The target was the IIB subunit of a lactose/cellobiose-specific phosphotransferase system from Halanaerobiales, part of a bacterial pathway that couples sugar uptake to phosphorylation.

Target sequence: MKILLVCNAGMSTSLLVEKMKEAAENRELDILINAVSCGKFEDSFEEYDVVLLGPQIKYKEKSMRKIAEAKGTALDVVDSAAYGMVDGEKALDQAIQLVKQ

The binding site on the target combined loop residues (N8, A9, G10, P55, Q56 and V86) with helical ones (M11, S12, L15, Y59, K60, S80, Y83 and G84). All structures and outcomes below were computed, and none was measured in an experiment.

The starting design was a 92-residue minibinder: SRELRRLRRRIKRFIYRVIDLLERGEAEAVVRRFRSRVREFDRIQERIEDERVQSLAADAMDLLYAAKQYDRMSDRERRRLLRQFRRKADRN

Its helix 3 lay across the site, with helix 2 reaching the target's Q56, K58 and Y59, and helix 4 reaching the target's N8 and M11. Each design was made from, and compared with, the best design so far.

## Design 1: helices 3 and 4

Q69→R, E77→I and K88→T together were predicted to impair binding. In helix 3, Q69 had rested against the target's L15 and V86, and arginine kept only V86. In helix 4, threonine lost K88's hydrogen bond to the target's N8 backbone, and isoleucine lost E77's faint contact with the target's M11. Binder D62 gained a hydrogen bond to the target's Y83, but the losses may have outweighed it.

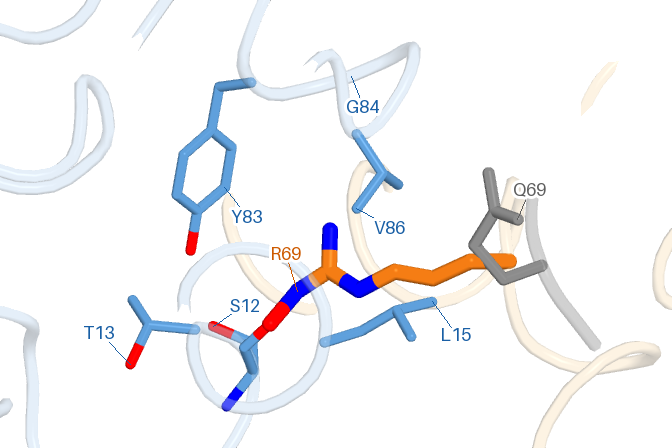
Q69→R near the target's L15 and V86, with the old side chain in gray, the new one in orange and target residues in blue. Throughout, dashed lines are the polar contacts of just the one model drawn; only those that persist from model to model count as bonds in the text.

## Design 2: position 62

With D62→E in helix 3, the modelled interaction got weaker. Aspartate had hydrogen-bonded to the target's S12. Glutamate, one carbon longer, kept that bond, added others to the target's S12 backbone and Q56, and lay against its N8 and A9. Binder Q45 and E46 also gained contacts, while Q69 lost the target's V86. This mostly richer set of contacts did not explain the decline.

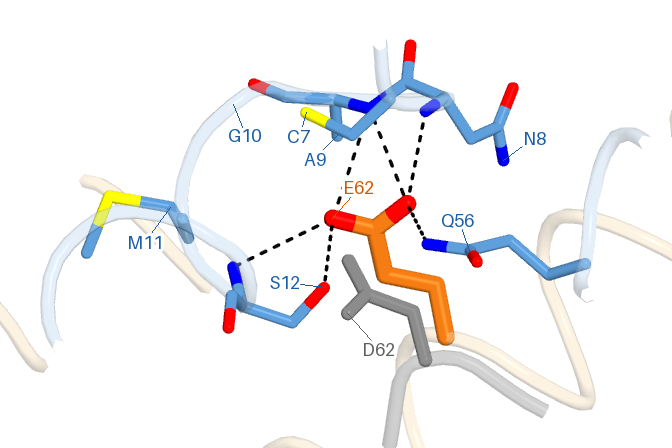
D62→E beside the target's N8, A9, S12 and Q56.

## Design 3: positions 45, 54 and 73

The modelled interface deteriorated with Q45→S, Q54→M and M73→Q. Q45, in helix 2, had hydrogen-bonded to the target's Q56 backbone while touching its Y59, and the shorter serine kept only the Y59 contact. Methionine at 54 met that tyrosine as glutamine had, and loop position 73 lost its marginal contact with the target's M11 and L15. The missing backbone bond was a plausible cause, although it was not isolated.

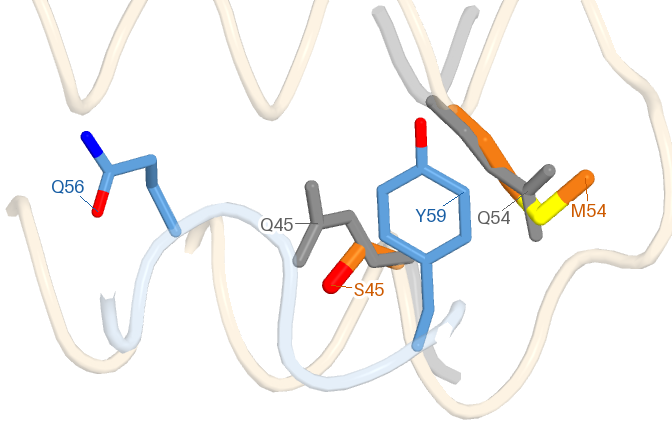
Q45→S and Q54→M with the target's Q56 and Y59.

## Design 4: position 58

A58→Y was expected to give a much weaker binder. The small alanine in helix 3 had sat directly against the target's N8, and with tyrosine there the binder could no longer be placed reliably. The space probably could not hold an aromatic ring.

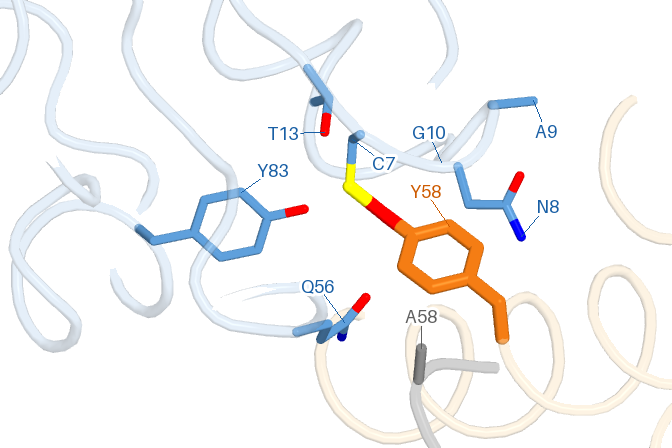
A58→Y near the target's N8, A9 and Q56.

## Design 5: along helix 3

Combining S55→H, D62→Q and Y65→G was predicted to impair binding severely, and no dependable complex emerged. S55 had only grazed the target's N8 and Y59, D62 had bonded to its S12, and Y65 had covered its P55, Y83 and G84. Glycine removes that broad aromatic surface and tends to destabilize helices, but the added bulk at 55 or the lost charge at 62 could also have mattered.

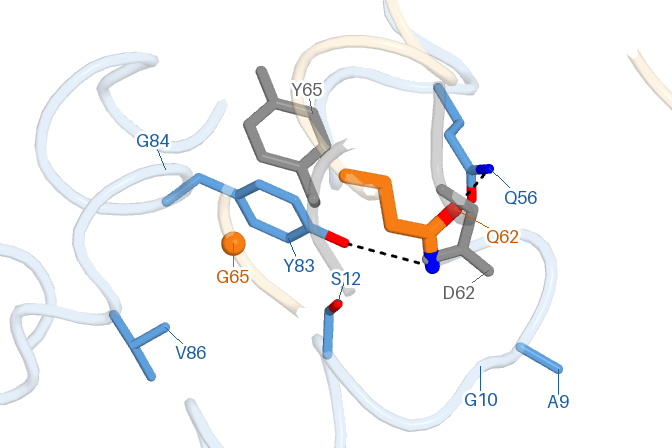
D62→Q and Y65→G near the target's S12, Y83 and G84.

## Design 6: positions 45, 55 and 88

Under Q45→L, S55→I and K88→D, the modelled interface deteriorated sharply, leaving the binder's position uncertain. Leucine cannot make Q45's side-chain hydrogen bond to the target's Q56 backbone, and a short, acidic aspartate is a poor replacement for the lysine that bonded to the target's N8 backbone. Isoleucine also added bulk where S55 had skimmed the target. Any of these might have contributed.

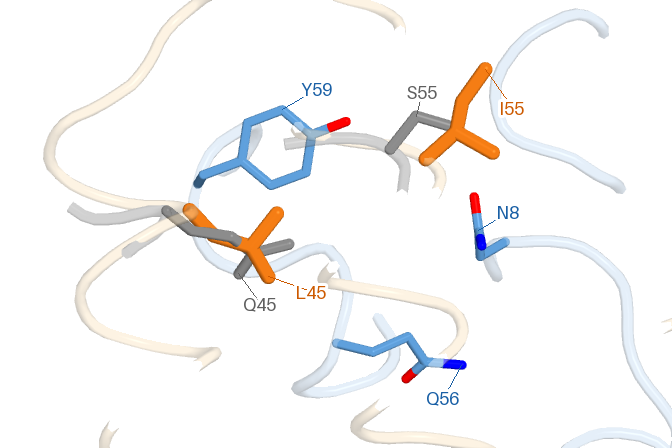
Q45→L and S55→I near the target's N8, Q56 and Y59, with the variant laid onto the earlier design's pose.

## Design 7: positions 45, 65 and 68

The modelled interaction became far weaker after Q45→Y, Y65→T and K68→Q, with no trustworthy binding arrangement. All three original residues had held the target: Q45 at its Q56 and Y59, Y65 at its P55, Y83 and G84, and K68 through a hydrogen bond to its G84 backbone. Threonine was probably too small to cover the tyrosine's patch, though the substitutions could not be judged separately.

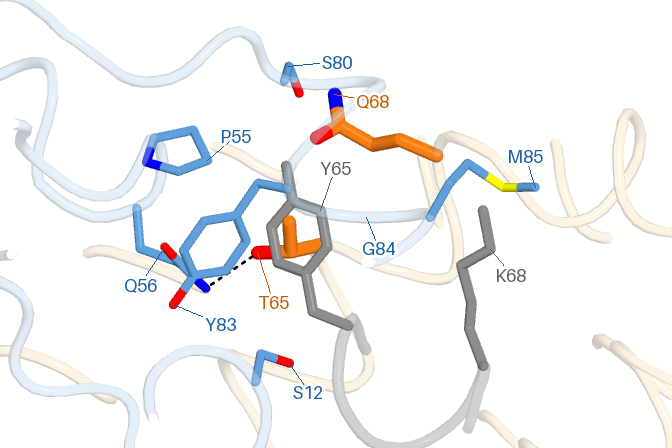
Y65→T and K68→Q near the target's P55, Y83 and G84.

## Design 8: position 42

D42→F in helix 2 was predicted to improve binding. Aspartate had formed a salt bridge with the target's K58, whereas phenylalanine lay against its P55, and binder Y65 gained a hydrogen bond to the target's S80. Aromatic rings pair well with proline, and exposed salt bridges often contribute little, which may explain the favorable exchange. This became the best design so far, and F42 was carried forward.

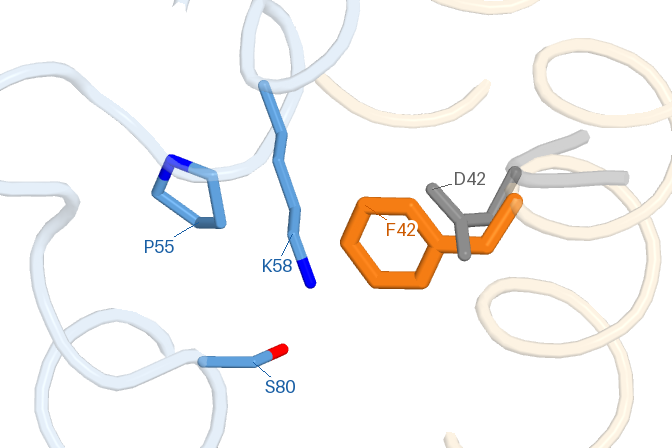
D42→F with the target's P55, K58 and S80.

## Design 9: positions 59, 62 and 69

The design carrying D59→T, D62→E and Q69→T was expected to be a weaker binder. Threonine at 59 preserved the hydrogen bond to the target's N8. D62 had been bonding to the target's Q56 in this background, while glutamate reached its S12 side chain and the backbone of A9, M11 and S12. The shorter threonine at 69 kept the target's L15 but lost V86, and binder Y65 lost its bond to the target's S80. Those losses may have outweighed the new bonds.

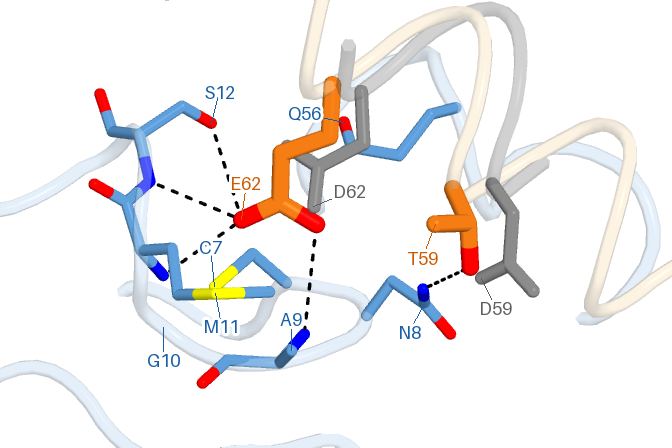
D62→E and D59→T near the target's N8, A9, M11, S12 and Q56.

## Design 10: positions 40, 81 and 84

E40→D, L81→A and Q84→E left the modelled interface about as good as before, and were not kept. Position 40 in helix 2 stayed clear of the target. In helix 4, L81 had no lasting contact in this background, yet alanine met the target's M11, while position 84 lost its slight contact with that methionine. Binder Q69 also came to touch the target's S12. These small shifts apparently mattered little overall.

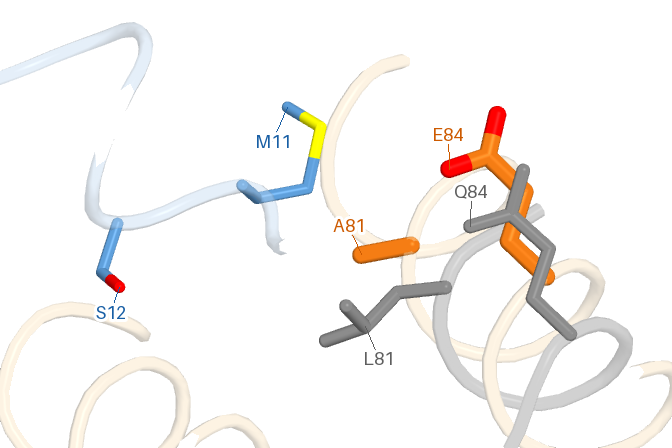
L81→A and Q84→E beside the target's M11 and S12.

## Design 11: position 61

M61→Q in helix 3 made the modelled interaction much weaker. Both side chains lay against the target's Q56. Elsewhere, binder Q45 lost the target's Y59 and binder Y65 lost its bond to the target's S80, although D62 gained contacts with the target's N8 and Q56. A polar amide may have suited this spot less than methionine's flexible, nonpolar chain, but the contacts only partly accounted for so large a drop.

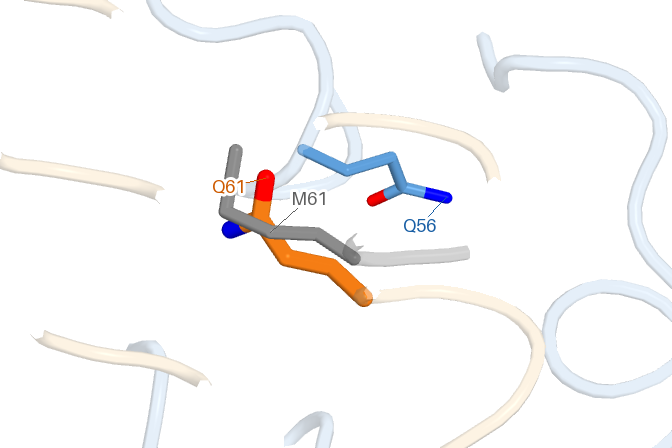
M61→Q beside the target's Q56.

## Design 12: positions 45, 59 and 66

Together, Q45→H, D59→Q and A66→E were predicted to impair binding greatly, and the binder found no convincing placement. The first two replaced residues that had hydrogen-bonded to the target's Q56 backbone and N8, respectively. The third put a larger, charged side chain where alanine had just brushed the target's S12. Disrupted bonds and crowding were both possible causes.

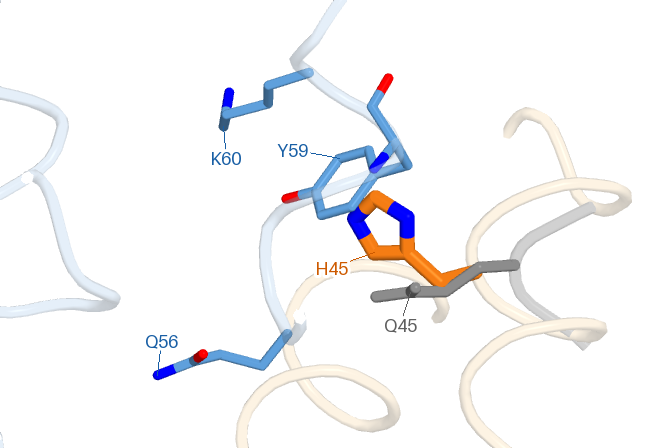
Q45→H near the target's Q56, Y59 and K60, with the variant laid onto the earlier design's pose.

## Design 13: position 84

On its own, Q84→E had essentially no effect on predicted binding and was not kept. Glutamine had grazed the target's M11, and glutamate grazed its A9 and M11. Binder E51 and A58 picked up contacts with the target's Y59 and N8, without evident benefit. Position 84 seemed peripheral enough to accept a charge.

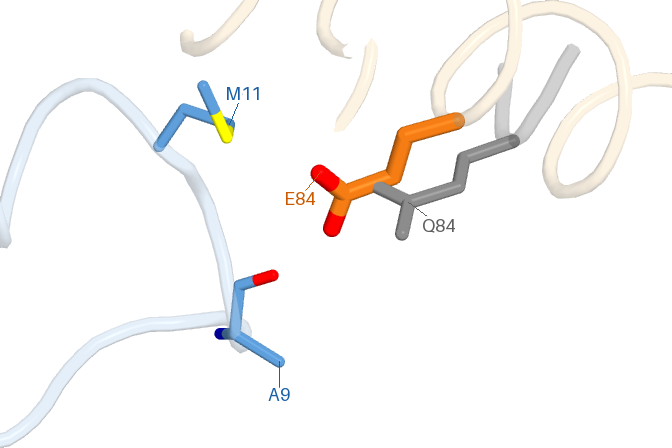
Q84→E with the target's A9 and M11.

## Design 14: position 81

The modelled interaction held steady with L81→A alone, so the best design so far stood. Leucine had made no persistent target contact, and alanine only skimmed the target's M11. As in design 10, a large side chain appeared unnecessary here.

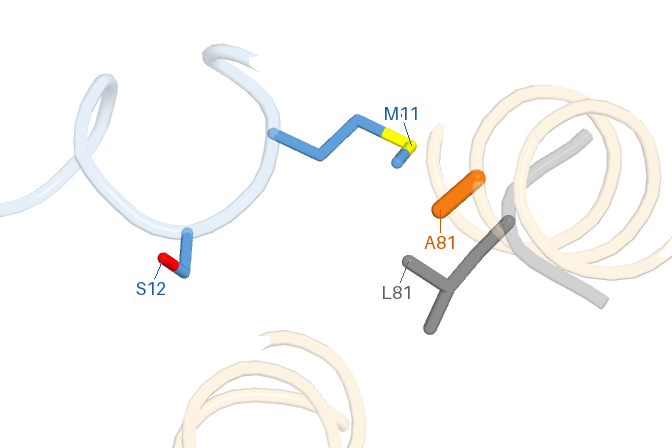
L81→A near the target's M11 and S12.

## Design 15: position 45

With Q45→M, the design was expected to be a far weaker binder, and it could not be positioned with confidence. Methionine is close to glutamine in size and could in principle touch the target's Y59, but it lacks the amide that bonded to the target's Q56 backbone. This single substitution suggested that glutamine's reach and hydrogen-bond geometry both mattered, consistent with the declines in designs carrying serine, leucine, tyrosine or histidine here.

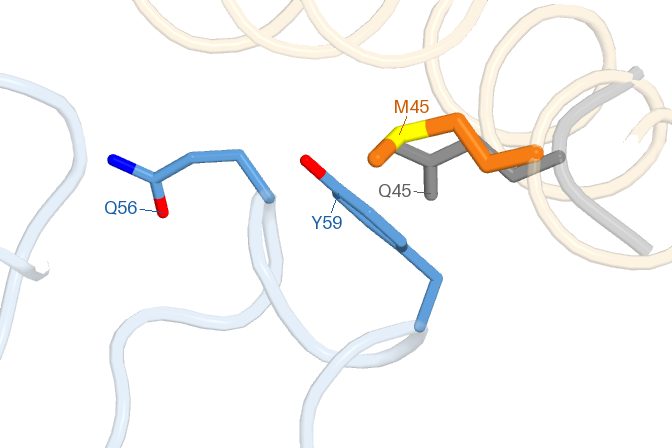
Q45→M near the target's Q56 and Y59, with the variant laid onto the earlier design's pose.

## Design 16: position 69

Q69→H left predicted binding much the same and was not carried forward. Histidine touched the target's L15 and V86 just as glutamine had, and binder A58 and D62 gained contacts with the target's N8. Spanning both hydrophobic residues may have been what counted, since arginine and threonine each lost one of them, albeit alongside other substitutions.

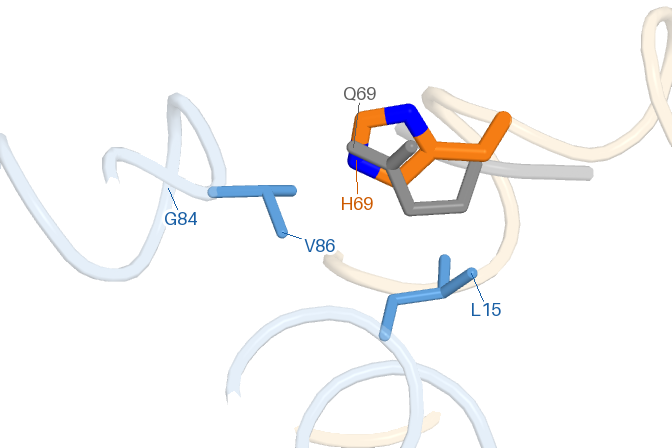
Q69→H with the target's L15, G84 and V86.

## Design 17: positions 36, 62 and 85

The modelled interface improved greatly with S36→P, D62→E and F85→A. Position 36 in helix 2 stayed away from the target, and alanine in helix 4 gave up F85's contact with the target's M11. Glutamate kept D62's bond to the target's Q56, lay against its G10 and S12, and bonded to the S12 side chain and the M11 and S12 backbone. The backbone of binder A58 and A66 gained bonds to the target's N8 and S12, respectively, and binder E51 bonded to the target's Y59.

Backbone NH groups at the start of a helix, as around the target's M11 and S12, suit a carboxylate. Yet E62 had also appeared in designs 2 and 9, where predicted binding fell, so it could not take the credit alone. Removing the bulky F85 or reshaping helix 2 with proline may have let the binder settle closer. All three substitutions were carried forward in the new best design so far.

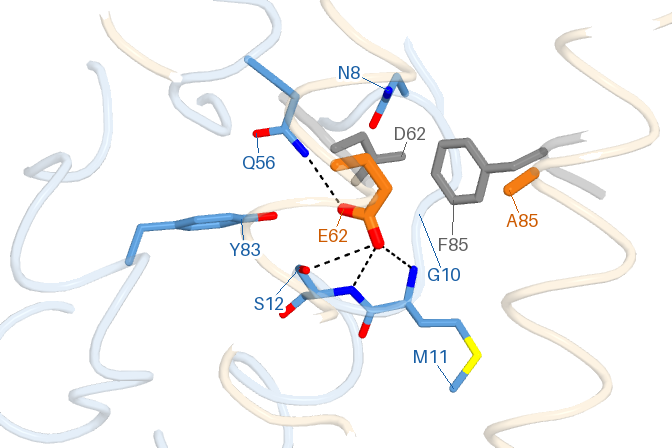
D62→E and F85→A near the target's G10, M11, S12 and Q56.

## Design 18: position 42 again

After F42→E, the modelled interaction was about as strong as before, and F42 was retained. Glutamate lost the ring's contact with the target's P55 and made no lasting replacement. Binder E51, Y65 and E77 also lost interactions with the target's Y59, S80 and M11, respectively, while binder A58 gained contact with the target's N8. The contacts did not explain this tolerance, which suggested that the ring was dispensable in this background.

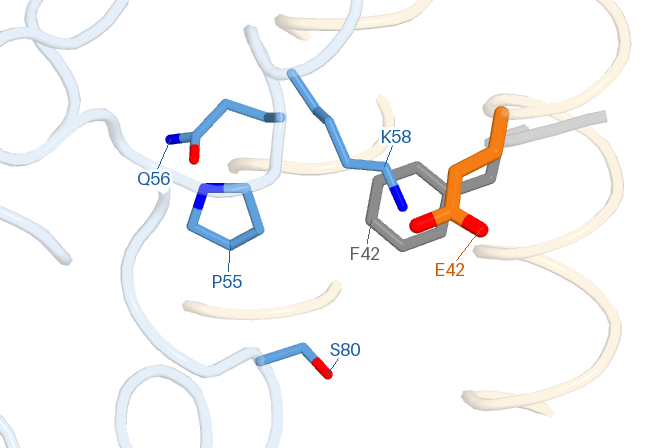
F42→E with the target's P55, Q56, K58 and S80.

## The resulting binder

Design 17 was the best overall, carrying S36→P, D42→F, D62→E and F85→A. Its interface was modelled with confidence, and it was expected to be a much stronger binder than the starting design.

Final sequence: SRELRRLRRRIKRFIYRVIDLLERGEAEAVVRRFRPRVREFFRIQERIEDERVQSLAADAMELLYAAKQYDRMSDRERRRLLRQARRKADRN

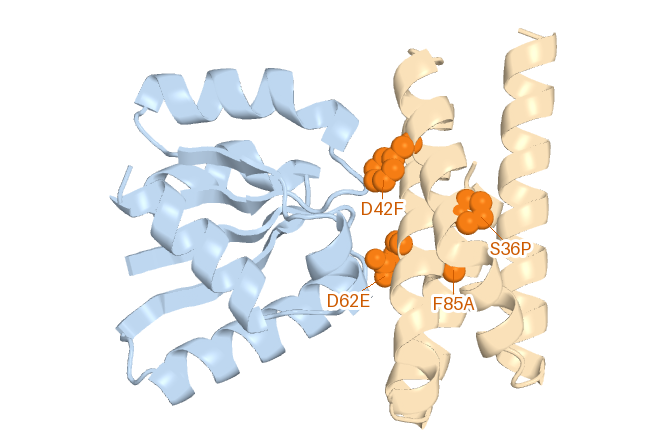
The whole final complex, with the target in pale blue, the binder in pale orange and side chains that differ from the start as orange spheres.

## What the predictions favored

The predictions favored a binder whose helix 3 fitted closely across the site, supported by glutamine at 45 bonding to the target's Q56 backbone. They favored a small residue at 58 against the target's N8 and a nonpolar methionine at 61 against its Q56. Tyrosine at 65 over the target's P55, Y83 and G84 also looked important, though it was only replaced in combinations. At 69, glutamine or histidine could span the target's L15 and V86.

Glutamate at 62, bonding around the target's M11 and S12, was favored only in the design that also had P36 and A85. Phenylalanine at 42 was preferred to the original aspartate, but glutamate later served about equally well. Binder positions 40, 81 and 84 tolerated the substitutions tried.

The clearest things to avoid were an aromatic ring at 58, a polar amide at 61 and the loss of glutamine at 45. More tentatively, the predictions argued against shrinking Y65 or giving up K88's bond to the target's N8 backbone.